# Tuning a nanobody against ribonuclease VapC

A proline sits in a loop between a helix and a strand of ribonuclease VapC from Alphaproteobacteria, and around it lay the site for a designed nanobody. All structures and binding effects described here were computed, and none was tested experimentally.

Target sequence: MFSLDATTVVDFLRRPSPELVQRMAAAQRAGDLVICAVVLFELSYGAARKAHPTHLDRLNDFLDGGVTVLELDTADAWAAGQIRAELERNGQGIGPFDTLIAGQAKRRGLTLVTSNIREFARVPGLALEDWRA

Starting nanobody: QVQLQESGGGSVQAGGSLRLSCVASGSFSIVYKTDWYRQAPGKQRELVAGITSDGDTAYGDFVKGRFTISRDNAKNTVYLQMDSLKPEDTAVYYCAALVRFGGGRYEWYWGHGTQVTVSS

The two are predicted to dock like this:
């Protein structure tokens, strides 16, 4: 199961590399694509801010294309809070939304797909993939 | 397969120094990040130091300038120089690494740990 961050979804919707297209299609066929509800929040804000109907249409088509939106549950929130505190003690804090995304992915044993490897590498034990490569 | 091997642990008097090494071996593209953690009996594991492949470093607050992390990319080795050791530094020290493979895949690996004992 692959949890996509907003940067990966945006790259796919704008001008995806051949590698990104191939990886997305393979994961879609396997039923292995999820996003955290916080990622949906980020995508919804991004599309609404630009106020272009085409951007909303592309986002809606993507969401209808076999992606499961995972709600942030109580256990995800607890895990994210623990991660946030640990990272801040070490001077390695990441953004609060990224902490929620990472917390859900780590707790649920998901591989987080992101182009922000440097930021998410601060979270120990979180499996990562960068599909731009 | 990737394996991490720690070495350089042992016993030392307070105020002394030790140098830990973590050697990564196996089939991989690059060791993206290497961390040293420690765990004393009955305590939670805590970050001692970390270094990325581009040289970015981090240290636990208890280090207070006493430890220095460094890397030798040619040898896939990360070093932890520990100076001014105190009895409270007594712990098992673990190497942990985020390793990049082909296809942009990153996975965490952990060593078996090396004992550091500091006598007063």
């Amino acid at each position: 199961m692959f949890s996509l961050d907003a940067t990966t979804v945006v790259d796919f919707l704008r001008r995806p590399s051949p590698e990104l297209v191939q990886r997305m299609a393979a994961a879609q066929r396997a039923g292995d694509l999820v996003i955290c509800a916080v990622v949906l929040f980020e995508l919804s804000y991004g599309a609404a801010r630009k106020a272009h109907p085409t951007h909303l249409d592309r986002l809606n088509d993507f969401l209808d294309g076999g992606v499961t939106v995972l709600e942030l549950d109580t256990a995800d929130a607890w895990a994210a809070g623990q991660i946030r505190a640990e990272l801040e003690r070490n001077g390695q804090g990441i953004g609060p939304f990224d902490t929620l995304i990472a917390g859900q992915a780590k707790r649920r044993g998901l591989t987080l797909v992101t182009s922000n490897i440097r930021e998410f590498a601060r979270v120990p034990g979180l499996a990562l993939e960068d599909w731009r490569a | 397969q990737v394996q991490l091997q720690e070495s350089g642990g042992g016993s030392v008097q307070a105020g002394g120094s030790l140098r830990l090494s973590c050697v990564a071996s196996g089939s991989f593209s690059i060791v993206y990040k290497t961390d040293w953690y420690r765990q004393a009996p009955g305590k939670q594991r805590e970050l001692v130091a970390g270094i990325t492949s581009d040289g970015d470093t981090a240290y636990g607050d208890f280090v207070k300038g006493r430890f220095t992390i460094s890397r030798d990319n040619a040898k896939n080795t990360v070093y932890l120089q520990m100076d001014s050791l105190k009895p409270e530094d007594t712990a098992v020290y673990y190497c942990a690494a985020l390793v990049r493979f082909g296809g942009g895949r990153y996975e965490w690996y952990w060593g078996h740990g090396t004992q550091v004992t500091v006598s007063s």

Numbering is sequential along each chain, without antibody conventions. In the starting model, the nanobody's CDR3 loop ran along the target's Pro124 loop and the strand from Leu128 to Asp130. CDR1 and CDR2 faced the helix bearing Ile117, Arg118 and Ala121. Each round altered the baseline, the best design up to that point, and every substitution was in the nanobody.

## Round 1

Aspartate 54 to glycine in CDR2 was paired with tyrosine 106 to threonine in CDR3. Asp54 had grazed the target's Arg118, while Tyr106 had packed against Ile117 and Leu128 and shared a backbone hydrogen bond with Leu128.

The variant was predicted to bind far more weakly and was discarded. It could not be placed reliably on the target. Losing the aromatic ring was a plausible cause, although neither substitution was tested alone.

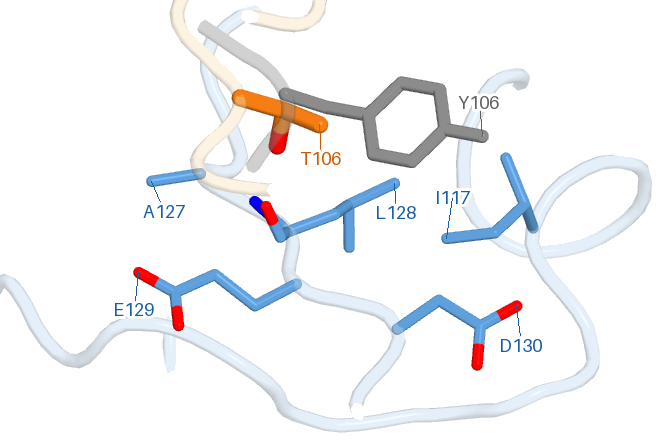
Tyrosine 106 to threonine, overlaid on the earlier pose near Ile117 and Leu128, with the old side chain gray, the new one orange and target residues blue. Throughout, dashed lines are the polar contacts of just the one model drawn; the description keeps to bonds found in a majority of the models.

## Round 2

The substitution was glutamate 107 to leucine, at a CDR3 position with no consistent target contact.

Predicted affinity rose, and this variant became the baseline. Leu107 packed against the target's Ala127, a small nonpolar residue that probably suited leucine better than a carboxylate. The gain came despite a lost hydrogen bond from the nanobody's Trp108 to the target's Leu126 backbone.

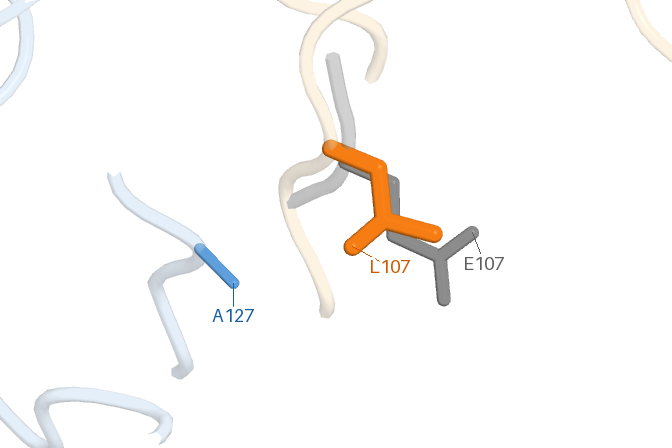
Glutamate 107 to leucine beside the target's Ala127.

## Round 3

This round combined aspartate 56 to tyrosine in CDR2 with leucine 98 to glutamine in CDR3. Asp56 had formed a salt bridge with the target's Arg118, and Leu98 had rested on Ala121.

The pair underperformed badly in silico and was dropped. No dependable complex emerged. Tyrosine may have crowded Arg118, or polar glutamine may have suited the alanine surface poorly.

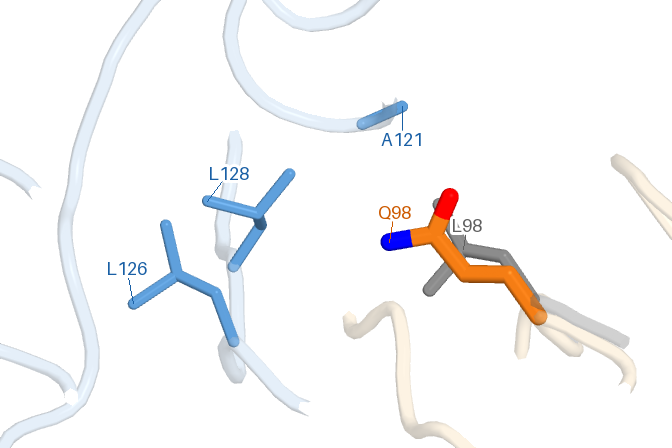
Leucine 98 to glutamine near the target's Ala121, Leu126 and Leu128.

## Round 4

Glycine 103 to serine added a side chain where the CDR3 backbone had hydrogen-bonded to the target's Arg23.

Predicted affinity was essentially unchanged, so the baseline stood. Serine kept that bond, as any residue with a similarly placed backbone could. The bond from Trp108 to the target's Leu126 reappeared without evident benefit.

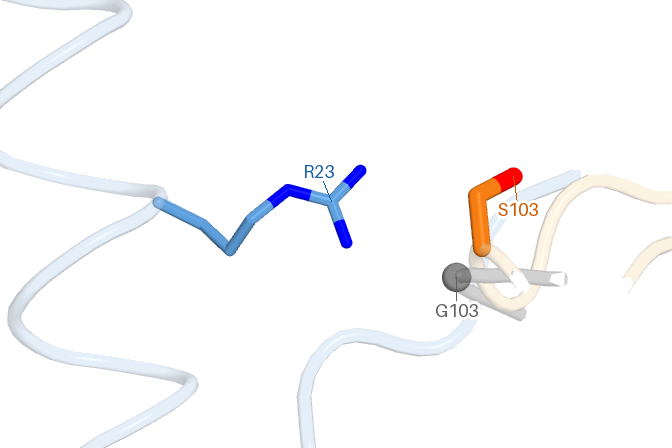
Glycine 103 to serine beside the target's Arg23.

## Round 5

Arginine 105 to asparagine shortened a CDR3 side chain that had lain against the target's Glu129.

Predicted affinity fell sharply, and arginine was retained. Asn105 still packed against Glu129, so the contacts alone did not explain the drop. A long, positively charged side chain may have complemented the glutamate in a way that a short, neutral amide could not.

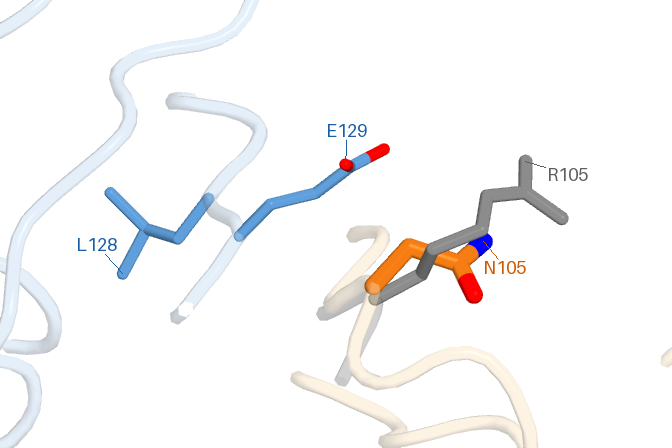
Arginine 105 to asparagine near the target's Leu128 and Glu129.

## Round 6

CDR2 received aspartate 56 to serine and alanine 58 to valine. Asp56 had been salt-bridged to the target's Arg118, whereas Ala58 only brushed Gln92 in the baseline.

This variant was predicted to bind more tightly, and both substitutions were carried forward. Ser56 made just a glancing contact with Arg118, while Val58 packed against Gln92. The larger valine may have compensated for the lost charge pair, but the individual contributions were not separated.

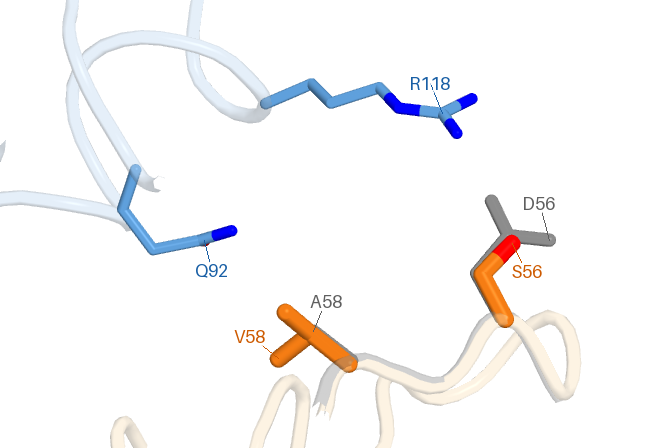
Aspartate 56 to serine and alanine 58 to valine, with the target's Gln92 and Arg118.

## Round 7

Tyrosine 32 to threonine in CDR1 accompanied tryptophan 108 to tyrosine in CDR3. Tyr32 had covered the target's Ile117 and Ala121. Trp108 had packed along Val123, Pro124, Gly125 and Leu126, hydrogen-bonding to the Val123 backbone.

The combination was predicted to bind much more weakly and was set aside. Thr32 made no lasting contact, Tyr108 reached only Pro124 and Gly125, and the nanobody's Trp110 lost its hold on Pro124. Both replacements were smaller, which probably left too little surface against the target.

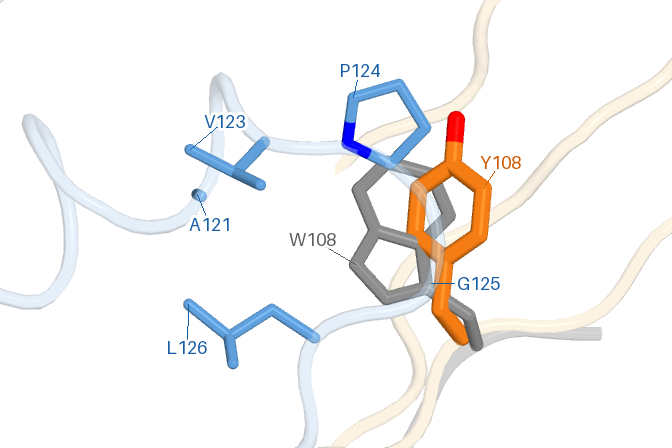
Tryptophan 108 to tyrosine beside the target's loop from Val123 to Leu126.

## Round 8

Threonine 52 to leucine changed a CDR2 residue that had not steadily touched the target.

The variant outperformed the baseline in silico and replaced it. Leu52 packed against the target's Arg118, whose hydrocarbon stem can accept a nonpolar partner. The nanobody also gained hydrogen bonds from Ser56 to Arg118 and from Lys33 to the Ala121 backbone, suggesting that leucine helped seat its neighbors.

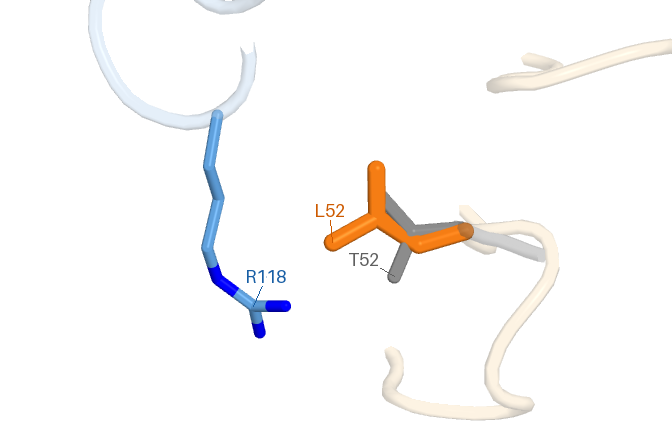
Threonine 52 to leucine beside the target's Arg118.

## Round 9

In CDR3, glycine 104 to arginine altered a residue whose backbone had hydrogen-bonded to that of the target's Asp130.

Predicted binding stayed about level, and the substitution was not kept. Arg104 preserved the bond and packed against Asp130, but formed no salt bridge. Bringing opposite charges near each other was apparently not enough.

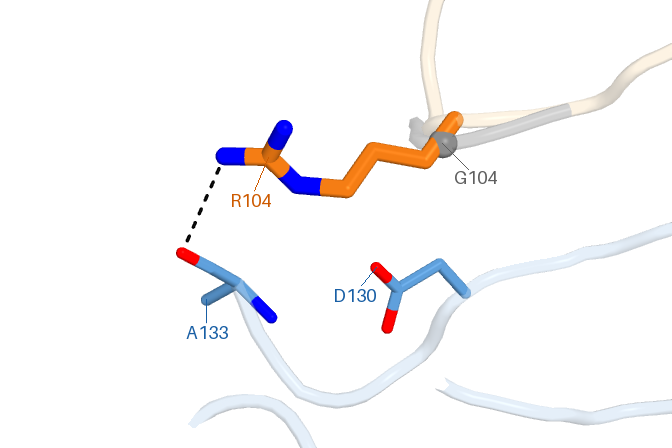
Glycine 104 to arginine near the target's Asp130 and Ala133.

## Round 10

Tyrosine 32 to asparagine was combined with aspartate 54 to glutamate. Tyr32 had packed against the target's Ile117 and Ala121, and Asp54 by now formed a salt bridge with Arg118.

Predicted affinity fell, leaving the baseline in place. Glu54 kept the bridge, but Asn32 scarcely reached Ala121. Lys33 no longer packed on Ala121, and the hydrogen bonds from Ser56 to Arg118 and from Trp108 to Leu126 disappeared. The missing ring was the likelier cause, though the longer acid could also have shifted the fit.

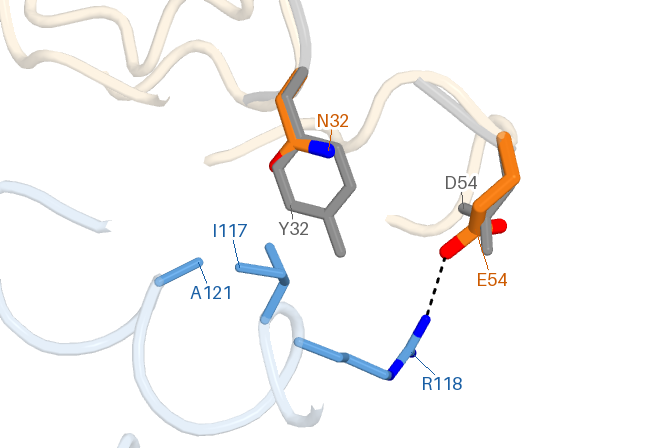
Tyrosine 32 to asparagine and aspartate 54 to glutamate, with the target's Ile117, Arg118 and Ala121.

## Round 11

Glycine 104 to asparagine revisited the position that paired its backbone with the target's Asp130.

The variant performed comparably in silico, so glycine stayed. Asn104 kept the pairing, packed against Asp130 and added a hydrogen bond to its backbone. As with arginine, extra contact brought no clear gain, suggesting that the main chain mattered most here.

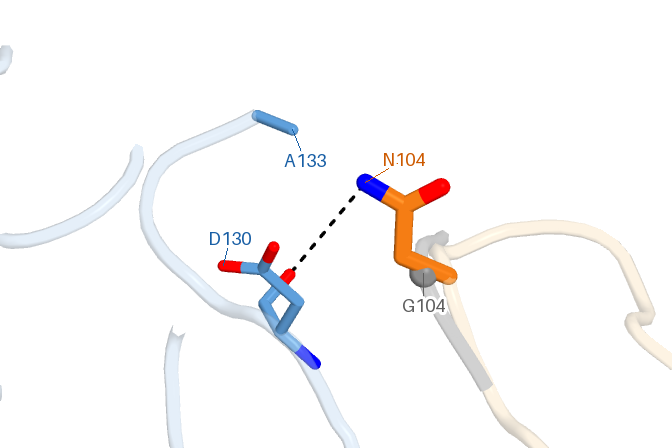
Glycine 104 to asparagine near the target's Asp130 and Ala133.

## Round 12

Tyrosine 106 to phenylalanine and tryptophan 108 to leucine were made together. Tyr106 had engaged the target's Ile117 and Leu128, while Trp108 had spanned the Pro124 loop and hydrogen-bonded to the Val123 and Leu126 backbones.

Predicted affinity dropped steeply, and the pair was rejected. The binding mode became uncertain. Phenylalanine removed only a hydroxyl, whereas leucine lacked both the broad ring and the hydrogen-bond donor of tryptophan, making position 108 the stronger suspect.

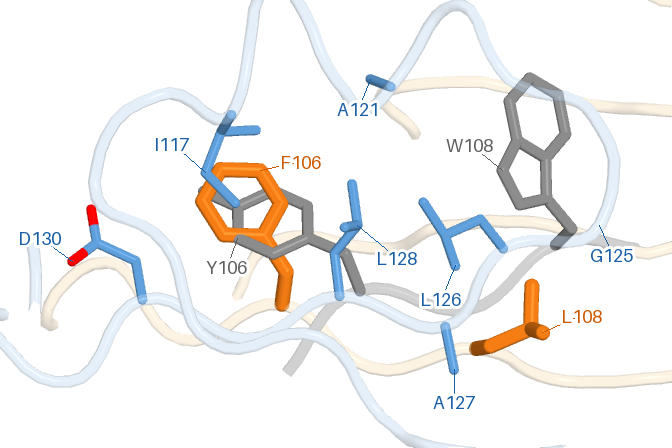
Tyrosine 106 to phenylalanine and tryptophan 108 to leucine, near the target's Ile117, Ala121 and Gly125 to Leu128.

## Round 13

Arginine 100 to lysine exchanged basic residues in CDR3, where arginine had lightly touched the target's Ala133.

Predicted affinity hardly moved, and the baseline was retained. Lys100 had no persistent target contact, so the original touch had probably contributed little.

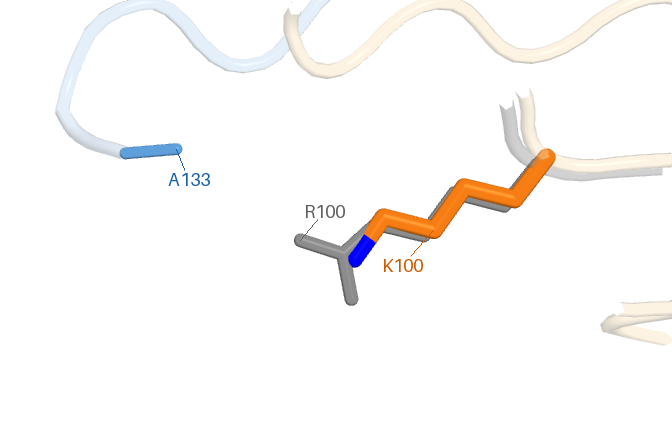
Arginine 100 to lysine near the target's Ala133.

## Round 14

Glycine 103 to glutamine placed a long polar side chain on the residue whose backbone bonded to the target's Arg23.

The variant was predicted to bind about as tightly as the baseline and was not adopted. The bond survived, as it had with serine, suggesting that side-chain identity mattered little.

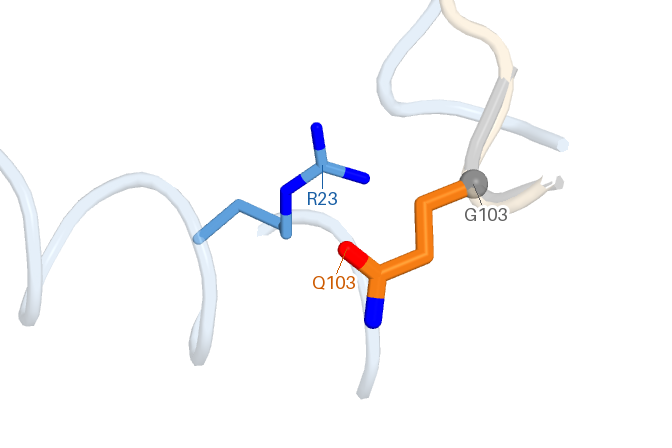
Glycine 103 to glutamine beside the target's Arg23.

## Round 15

Serine 56 to threonine was paired with tryptophan 108 to arginine. Ser56 had hydrogen-bonded to the target's Arg118, and Trp108 had packed and bonded along the loop from Val123 to Leu126.

The variant underperformed by a wide margin in silico and was discarded. Its position on the target was unresolved. A flexible, charged arginine probably fitted this largely nonpolar loop poorly, although threonine's added methyl could not be ruled out.

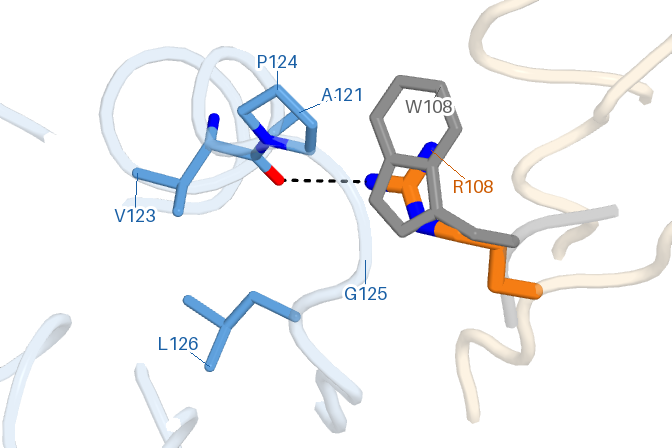
Tryptophan 108 to arginine near the target's Ala121 and Val123 to Leu126.

## The resulting design

The best design came from round 8 and carried glutamate 107 to leucine, aspartate 56 to serine, alanine 58 to valine and threonine 52 to leucine. It was predicted to bind far more tightly than the starting nanobody, with a confidently modeled interface.

Final nanobody: QVQLQESGGGSVQAGGSLRLSCVASGSFSIVYKTDWYRQAPGKQRELVAGILSDGSTVYGDFVKGRFTISRDNAKNTVYLQMDSLKPEDTAVYYCAALVRFGGGRYLWYWGHGTQVTVSS

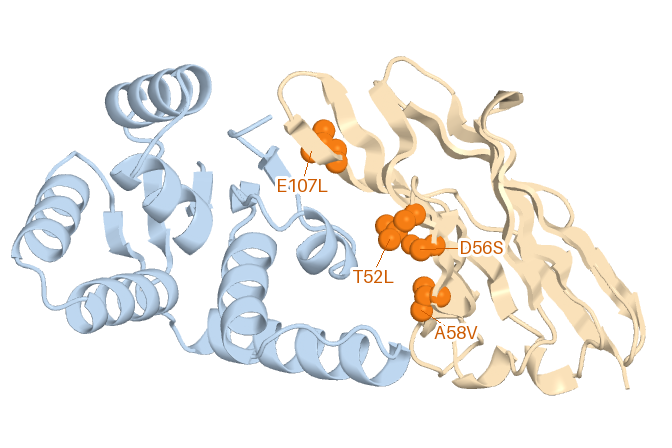
The final complex, with the target pale blue, the nanobody pale orange and the substituted side chains as orange spheres.

## What the predictions favored

The predictions favored large aromatic residues on the target's nonpolar surfaces: Trp108 across the Pro124 loop, Tyr106 on Ile117 and Leu128, and Tyr32 on Ile117 and Ala121, with Leu98 also on Ala121. Every variant replacing one of these fared worse, though always alongside a second substitution. Arg105 opposite the target's Glu129 was supported directly by a single substitution.

Predicted gains came with aliphatic side chains at underused positions: Leu107 on the target's Ala127, Leu52 on Arg118 and, together with Ser56, Val58 on Gln92. Arg118 was best served by a mix of leucine packing, a salt bridge from Asp54 and a hydrogen bond from Ser56. Nanobody positions 103 and 104 contributed backbone bonds and tolerated the side chains tried without benefit. The changes to avoid, on these predictions, were shrinking the aromatic residues, putting polar groups on the nonpolar patches and giving up the arginine that faced Glu129.